The starting design is a 93-residue minibinder against a NIPSNAP family protein from Alphaproteobacteria. Structures and outcomes here are computed, so every statement about binding is a prediction from a modeled interface, not a measurement.

Target: MLIDHRTYTVKPGTMQAHLDIYEQYGLATQTKHLGQPLAYMFTESGEMNTIVHIWVYENAADREKRRAAMQADPDWHVYLKKNREAGYLVSQVTKLMTPAKFAKMSR

Starting design: SLSLLEIKINNEGMSEEELYEQFINLMKEVKEEVKDAKELKRLFRFIADDFVNFIDPEDPAIVNFYKALDKAKTLEDVIKALDNLEKAVKARQ

In silico complex, binder last:
């Protein structure tokens, strides 16, 4: 099992607008190819303007296959263009992680 | 190795050329750590997939890079794909 932990930051005051673009243009396509995210959340307090979303795969090959299918989907390109045009996304950190053997995780 | 896969991309105050420089420099670091063709190809695609959140996904420079990775069979092919991307980006500076 492979965990894809993603941390995004957005410009101050743009969180809801960014999430609206994702919900409208990206969510359906991403979940079609990747399945449901383990978590998708944004900061209430602490490091403000931050989104954490987490995806679960069988292994690195499964992740590669599912993401390649998503990246080939024209609907995903529509989302990427909308996201780039809006310009709310400031930074992105991606970590590939293994669950501890005592932690059960599923998609 | 997967320990090199903490990808940090910062778009604040950067030109597209500076973003491509970040991308190319990260792939050059990974190239020095990974000598298996299949693993290097996978890691280059992983990095590219995150990077396209910040650039035009239809930019010929990145489209041609993905096409070259899809066709790559050897370590030399994968390295050549990176070299060609760098040349394409530098040619328009």
């Amino acid at each position: 099992m492979l965990i894809d932990h993603r941390t995004y930051t957005v410009k101050p005051g743009t969180m809801q607008a960014h999430l609206d673009i994702y919900e409208q243009y990206g969510l359906a396509t991403q979940t079609k190819h990747l399945g449901q995210p383990l978590a998708y959340m944004f900061t209430e307090s602490g490091e403000m303007n931050t989104i954490v979303h987490i995806w679960v795969y069988e292994n690195a090959a499964d992740r590669e296959k599912r993401r390649a299918a998503m990246q080939a989907d024209p609907d995903w390109h529509v989302y990427l263009k909308k996201n780039r045009e809006a310009g709310y996304l400031v930074s992105q950190v991606t970590k590939l992680m293994t669950p501890a053997k005592f932690a059960k995780m599923s998609r | 190795s997967l320990s090199l896969l903490e990808i940090k991309i910062n778009n604040e105050g950067m030109s597209e050329e500076e973003l491509y420089e970040q991308f190319i420099n990260l792939m050059k670091e990974v190239k020095e750590e990974v000598k298996d063709a299949k693993e290097l190809k996978r890691l280059f695609r992983f990095i590219a997939d995150d990077f396209v959140n910040f650039i035009d996904p239809e930019d010929p420079a990145i489209v041609n890079f993905y096409k070259a990775l899809d066709k790559a069979k050897t370590l030399e092919d994968v390295i050549k794909a990176l070299d060609n991307l760098e040349k394409a980006v530098k040619a328009r500076q």

The binder's first strand runs along a target strand, with the backbones of binder I7, I9 and N11 hydrogen-bonding to target T94, Q92 and V90. Its second helix presents F46, D49, D50, N53 and F54 to that strand and the neighboring target residues. The loop that follows reaches target H77, L80, K81 and R84.

## Mutant 1: K8R

Binder K8, in the first strand, rests against target V93. Against the target, K8R makes for an essentially unchanged binder in the prediction. Arginine keeps the contact, probably because either long side chain can lay its hydrocarbon stem on the valine. The starting sequence remains the working design.

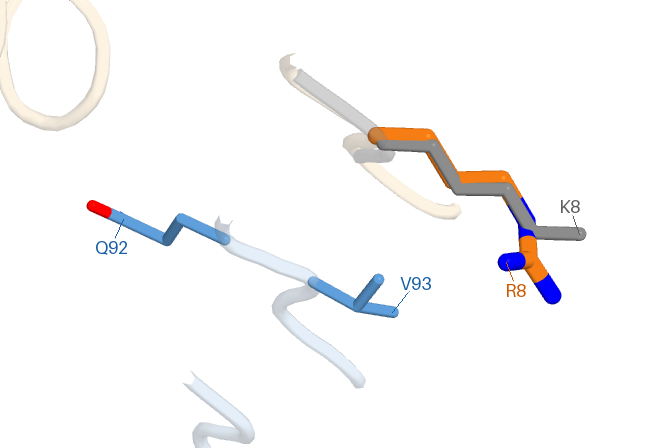
K8R near target Q92 and V93, with the old side chain gray, the new one orange and target residues blue. Here and below, any dashes link polar atoms that lie close in one sampled model; the text follows the consensus of the predictions, so the two can differ.

## Mutant 2: D50Q, F54D

In the binder's second helix, D50 forms salt bridges with target R6 and R67 and hydrogen bonds with Q92 and T94, while F54 covers target L89, S91 and Q92. Swapped into the working design, D50Q and F54D severely impair predicted binding, and no reliable pose emerges. Losing a paired charge and putting a carboxylate by a leucine could each be costly. Both are dropped.

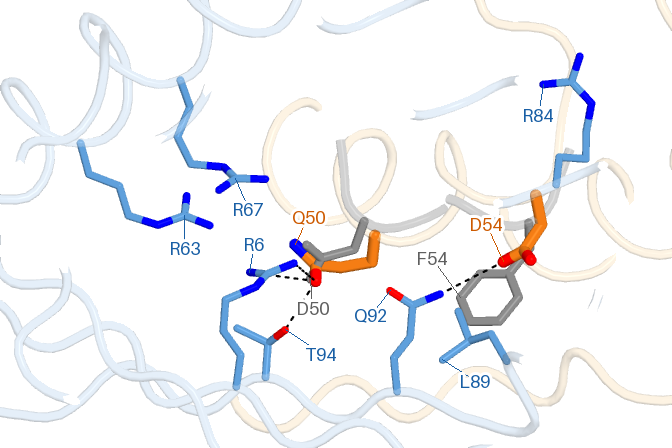
D50Q and F54D with target R6, R67, L89, Q92 and T94.

## Mutant 3: L5F, I9R, R42Q, I55R

Binder I9 pairs with target Q92 through its backbone, and R42 forms a salt bridge with target E64. Binder L5 grazes target T94 and L96, and I55 grazes R84. Following the four replacements, the complex shows greatly impaired predicted binding. Without a dependable pose the cause is unclear, though glutamine cannot keep the salt bridge. None is kept.

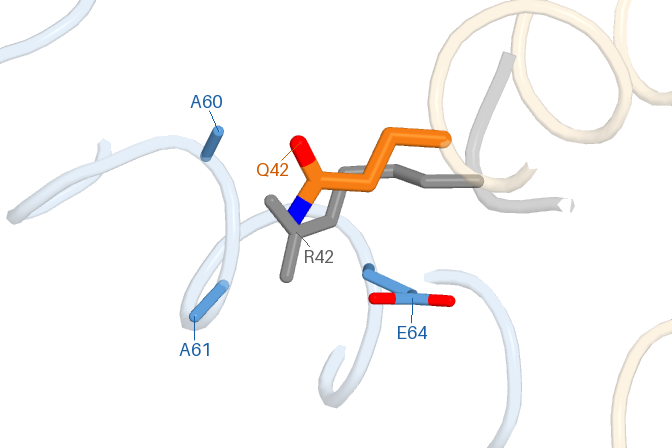
R42Q beside target A60, A61 and E64.

## Mutant 4: I7V

Binder I7 makes a backbone hydrogen bond with target T94. I7V yields a binder predicted to perform about the same. The bond persists, as expected for a main-chain interaction and two branched residues that both suit strands. The working design keeps I7.

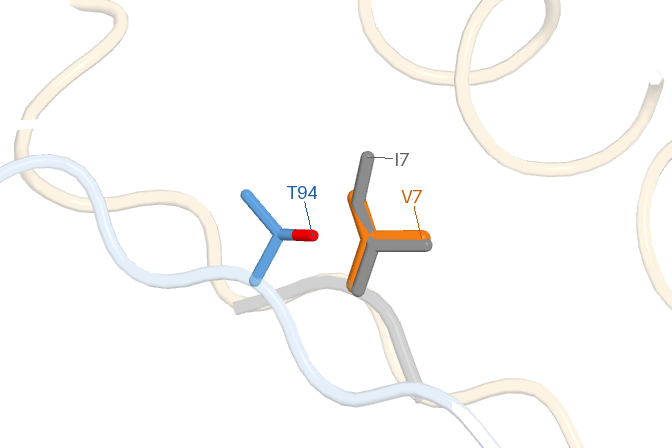
I7V opposite target T94.

## Mutant 5: F46W

Binder F46, in the second helix, nestles against target R63, T94 and L96. Introduced into the working design, F46W boosts predicted binding. Tryptophan keeps those neighbors and adds a hydrogen bond to target T94, while binder L5 gains a backbone bond to target L96. A broader ring with a hydrogen-bond donor plausibly suits this partly polar patch. W46 is carried forward.

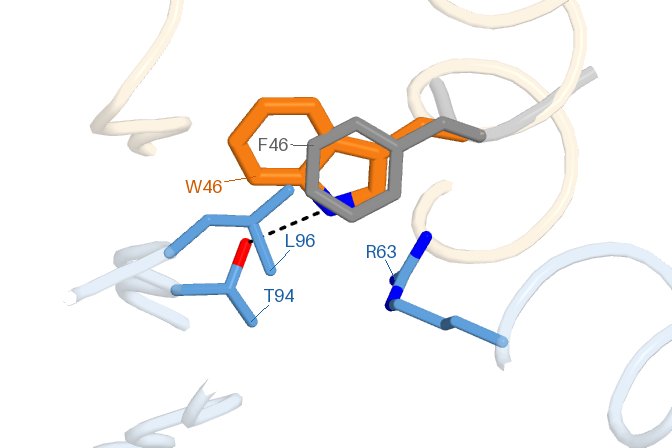
F46W among target R63, T94 and L96.

## Mutant 6: E18D

Binder E18, in the first helix, has no lasting contact with the target. Following E18D, the modeled complex shows essentially unchanged binding. Aspartate also stays clear of the target and keeps the charge, so little effect would be expected. E18 stays.

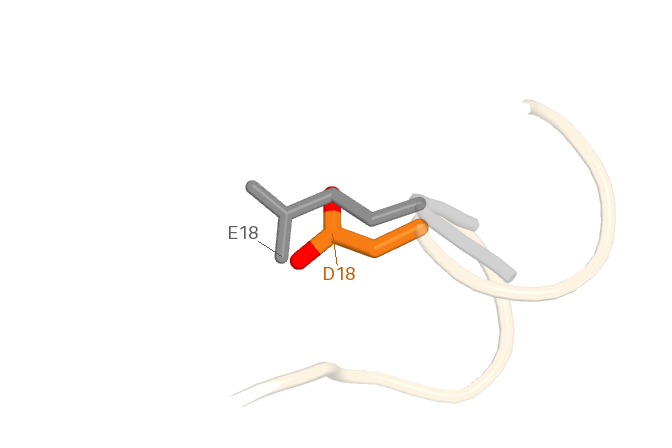
E18D, with no target residue close enough to draw.

## Mutant 7: K8R

Binder K8 still leans on target V93, now in a design carrying W46. K8R again makes for a binder with about the same predicted strength. Arginine meets the same valine, suggesting that its different charged tip offers nothing extra here. K8 stays.

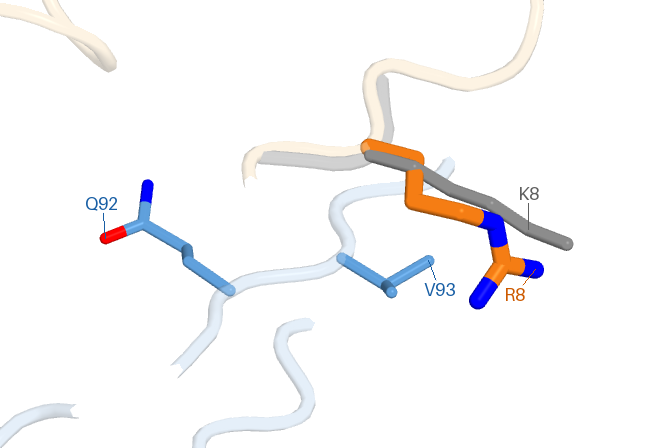
K8R beside target Q92 and V93.

## Mutant 8: K41R

Binder K41 sits in the second helix without a steady target partner. Swapped in, K41R strengthens predicted binding. Arginine forms a salt bridge with target E64, probably because its longer reach and broad guanidinium group engage the carboxylate more readily. Binder W46 also gains contact with target K95, and V52 with target L80. R41 joins the working design.

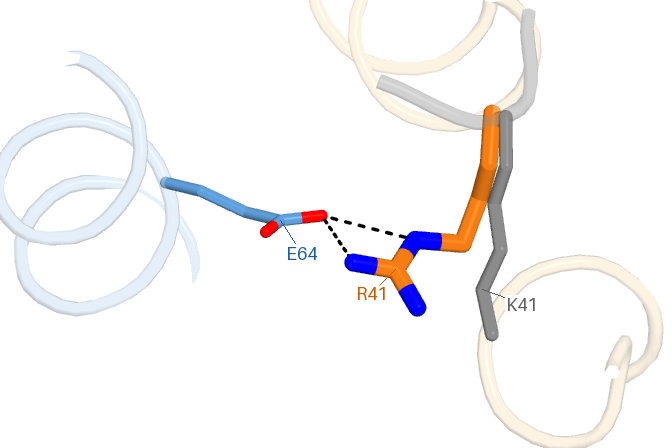
K41R with target E64.

## Mutant 9: I7D, I9N, W46E, D49T

Binder I7 and I9 pair with target T94 and Q92, and W46 lies against target R63 and T94 through L96. Binder D49 forms a salt bridge with target R67 and touches Q71. Following these replacements, predicted binding is far weaker, with no trustworthy pose. Aspartate and asparagine are poor strand formers, and a large ring and a salt bridge disappear too, so no single cause can be assigned. All are discarded.

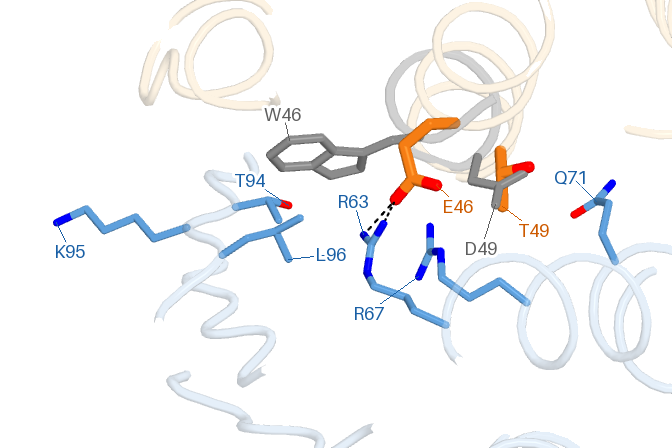
W46E and D49T with target R63, R67, Q71, T94, K95 and L96.

## Mutant 10: L5F, F54M, D56N, E58I

Binder L5 brushes target T94 through L96, and F54 covers target L89, S91 and Q92. In the binder's loop, D56 forms a salt bridge with target R84 and E58 hydrogen-bonds to target H77. Together, the replacements make for a much worse predicted binder. M54 loses target S91, N56 and I58 only skim their former partners, and F5 only skims T94. Lost polar bonds and thinner packing may both contribute. The working design stands.

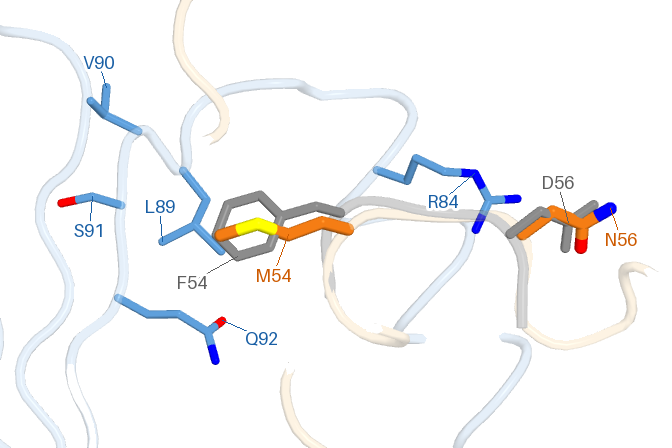
F54M and D56N near target R84, L89, S91 and Q92.

## Mutant 11: I7V, W46F

Binder I7 pairs with target T94, and W46 hydrogen-bonds to that threonine while contacting target R63, K95 and L96. Swapped into the working design, I7V and W46F impair predicted binding. V7 keeps its backbone bond, but F46 loses the hydrogen bond and the K95 contact. Since I7V alone was neutral earlier and F46W helped, the smaller ring is the likelier cause. Neither is adopted.

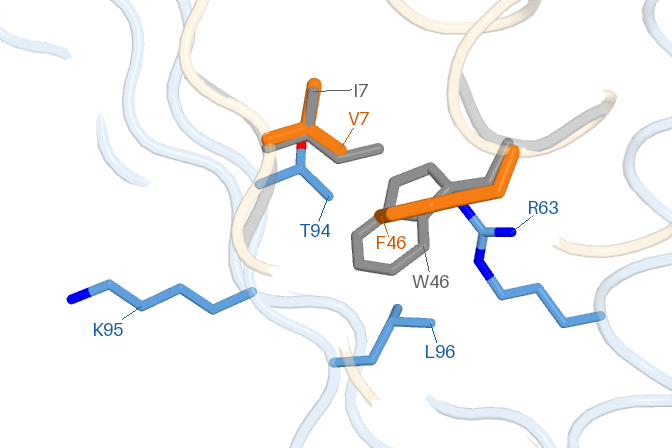
W46F and I7V with target R63, T94, K95 and L96.

## Mutant 12: I7V, L26M

Binder I7 bonds to the backbone of target T94, while L26, in the first helix, makes no regular target contact. Following I7V and L26M, the complex shows improved predicted binding. V7 keeps the bond and M26 stays off the target. Binder I9 gains packing against target Q92, while D50 loses its hydrogen bond there. These contacts do not explain the gain, which may reflect a shift within the binder. Both replacements are carried forward.

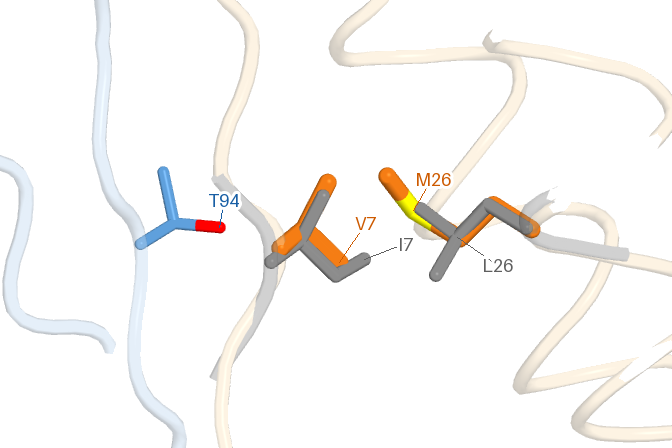
I7V and L26M, with target T94.

## Mutant 13: D50K

Binder D50 now holds a salt bridge with target R6 and a hydrogen bond with T94. D50K makes for a far worse binder in the prediction, with no credible pose. Lysine would bring positive charge up to an arginine. Along with the earlier mutant containing D50Q, this suggests that the site needs the carboxylate. D50 stays.

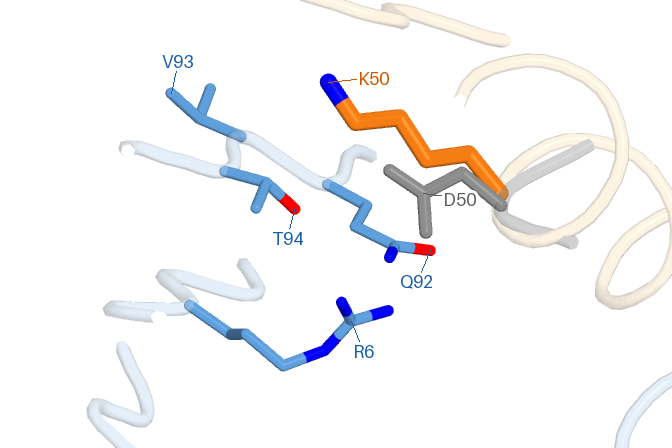
D50K with target R6, Q92, V93 and T94.

## Mutant 14: R41K, W46F

Binder R41 pairs with target E64, and W46 spans target R63 and T94 through L96. Swapped in together, R41K and W46F sharply reduce predicted binding. K41 loses the salt bridge, and F46 loses the T94 hydrogen bond and the K95 contact. Each reverses a replacement that helped on its own, so both probably contribute. R41 and W46 remain.

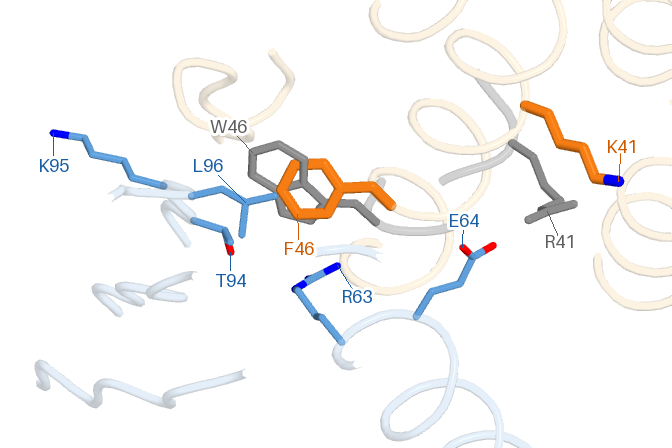
W46F and R41K with target R63, E64, T94, K95 and L96.

## Mutant 15: N11V

Binder N11, just past the first strand, makes a backbone hydrogen bond with target V90. Following N11V, predicted binding is about the same. Valine keeps the bond and adds packing against V90, but binder I9, E12 and F54 lose contact area nearby, which may offset it. N11 stays.

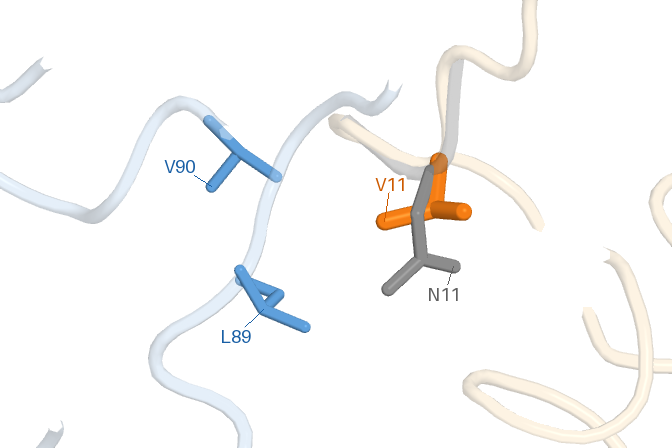
N11V beside target L89 and V90.

## Mutant 16: I9Y, W46G, D49N, N53Y

Binder I9 pairs with target Q92, W46 covers target R63 and T94 through L96, and D49 forms a salt bridge with target R67. Binder N53 hydrogen-bonds to target Y8, N83 and Q92 and touches L89. The four replacements make for a much weaker predicted binder. G46 gives up the ring's packing and N49 the salt bridge, both plausible costs. Y9 keeps its backbone bond, and Y53 settles against target Y8, W76, L80 and L89, but their separate effects cannot be read. None is retained.

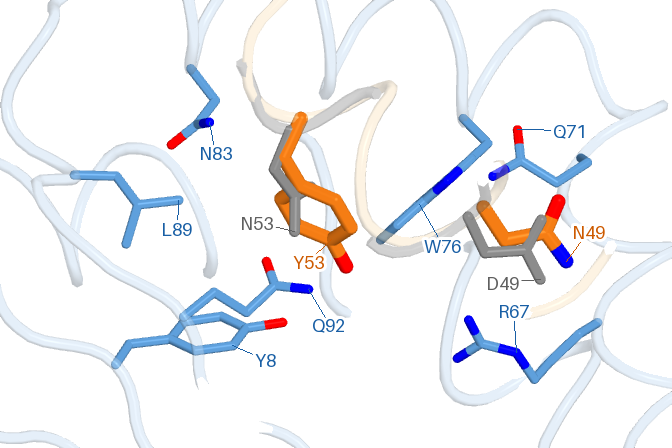
N53Y and D49N with target Y8, R67, Q71, W76, L89 and Q92.

## Mutant 17: E6R

Binder E6, just before the first strand, lies against target V93 and K95 and forms a salt bridge with the lysine. Swapped into the working design, E6R weakens predicted binding. The arginine only glances off target T94 and K95, probably because attraction has become repulsion. E6 stays.

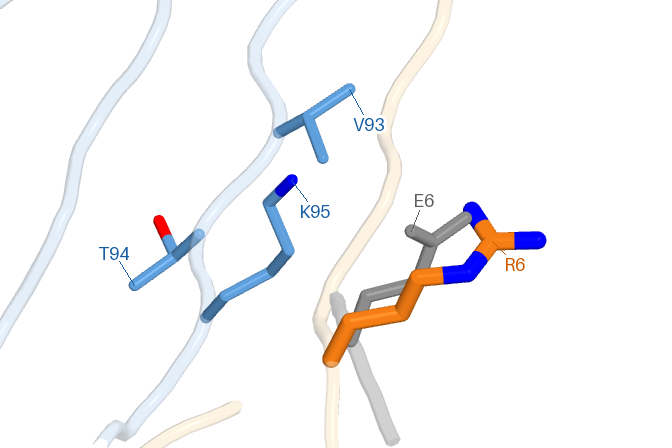
E6R near target V93, T94 and K95.

## Mutant 18: F54N

Binder F54 rests on target L89, S91 and Q92. Following F54N, the complex shows greatly impaired predicted binding. Asparagine hydrogen-bonds to target Q92 but loses the packing, and the binder's loop loses its bonds to target R84 and H77. The mutants containing D54 and M54 also fared poorly, consistent with a need for the aromatic ring, though only this mutant isolates the position. F54 stays.

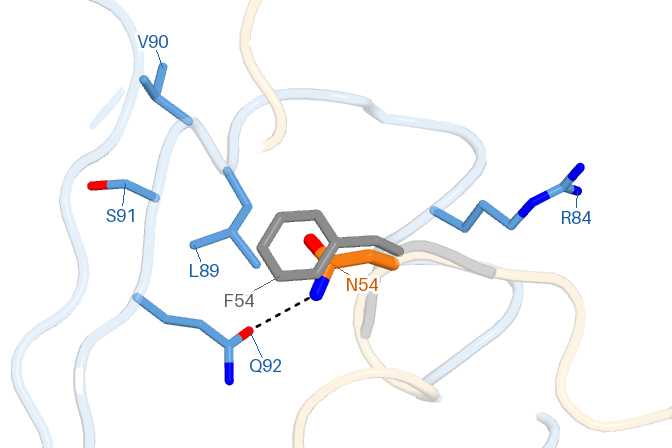
F54N with target R84, L89, S91 and Q92.

## Mutant 19: S3K, I9M, N53F, P57A

Binder S3 has no stable target contact, and I9 pairs with and leans on target Q92. Binder N53 hydrogen-bonds to target Y8, N83 and Q92, and P57 touches target H77 and L80. Together, the replacements make for a better predicted binder. F53 trades those hydrogen bonds for packing against target W76, Y79, L80, L89 and Q92. K3 stays off the target, M9 keeps the backbone bond, and A57 retains only L80.

Filling that largely hydrophobic patch is a plausible source of the gain, but no mutant isolates it. Y53 reached much the same patch in a far weaker mutant that also lacked W46 and D49. All four replacements are carried forward.

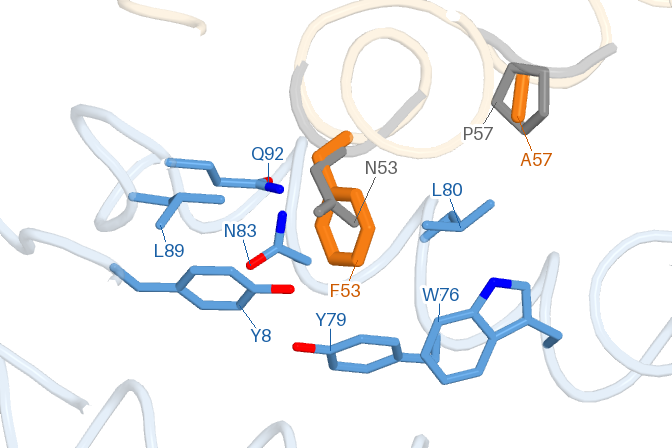
N53F and P57A with target W76, Y79, L80, L89 and Q92.

## The final design

Mutant 19 is the best overall, predicted to bind far better than the start, with a confidently modeled interface. It carries S3K, I7V, I9M, L26M, K41R, F46W, N53F and P57A.

Final design: SLKLLEVKMNNEGMSEEELYEQFINMMKEVKEEVKDAKELRRLFRWIADDFVFFIDAEDPAIVNFYKALDKAKTLEDVIKALDNLEKAVKARQ

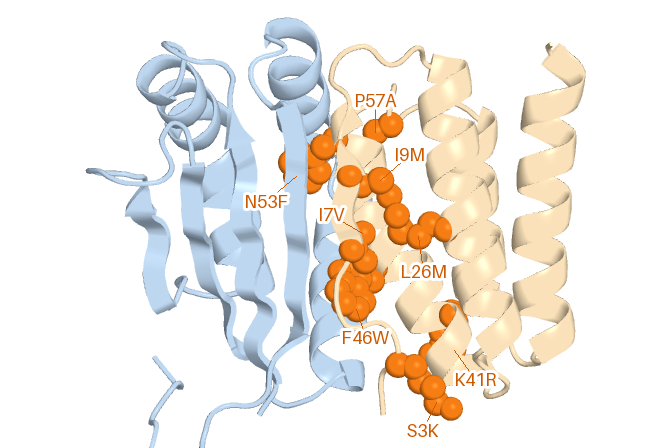
The final complex, with the target pale blue, the binder pale orange and side chains that differ from the start as orange spheres.

The predictions favor a binder strand whose positions 7, 9 and 11 pair through their backbones with target T94, Q92 and V90, with some freedom in the side chains. Beside it, they favor a helix bearing large aromatic residues. Tryptophan at 46 suits target R63 and T94 through L96, and phenylalanine at 54 suits target L89 through Q92. With less certainty, phenylalanine at 53 suits target W76, Y79 and L80.

Around these rings, the predictions favor complementary charges: arginine at binder 41 for target E64, aspartate at 50 for target R6, and glutamate at 6 near target K95. Binder R42 and D49 also form salt bridges, with target E64 and R67, though neither was tested alone. The changes to avoid, in these models, are positive charges at binder 6 or 50, a smaller side chain at 46, and a small polar residue at 54.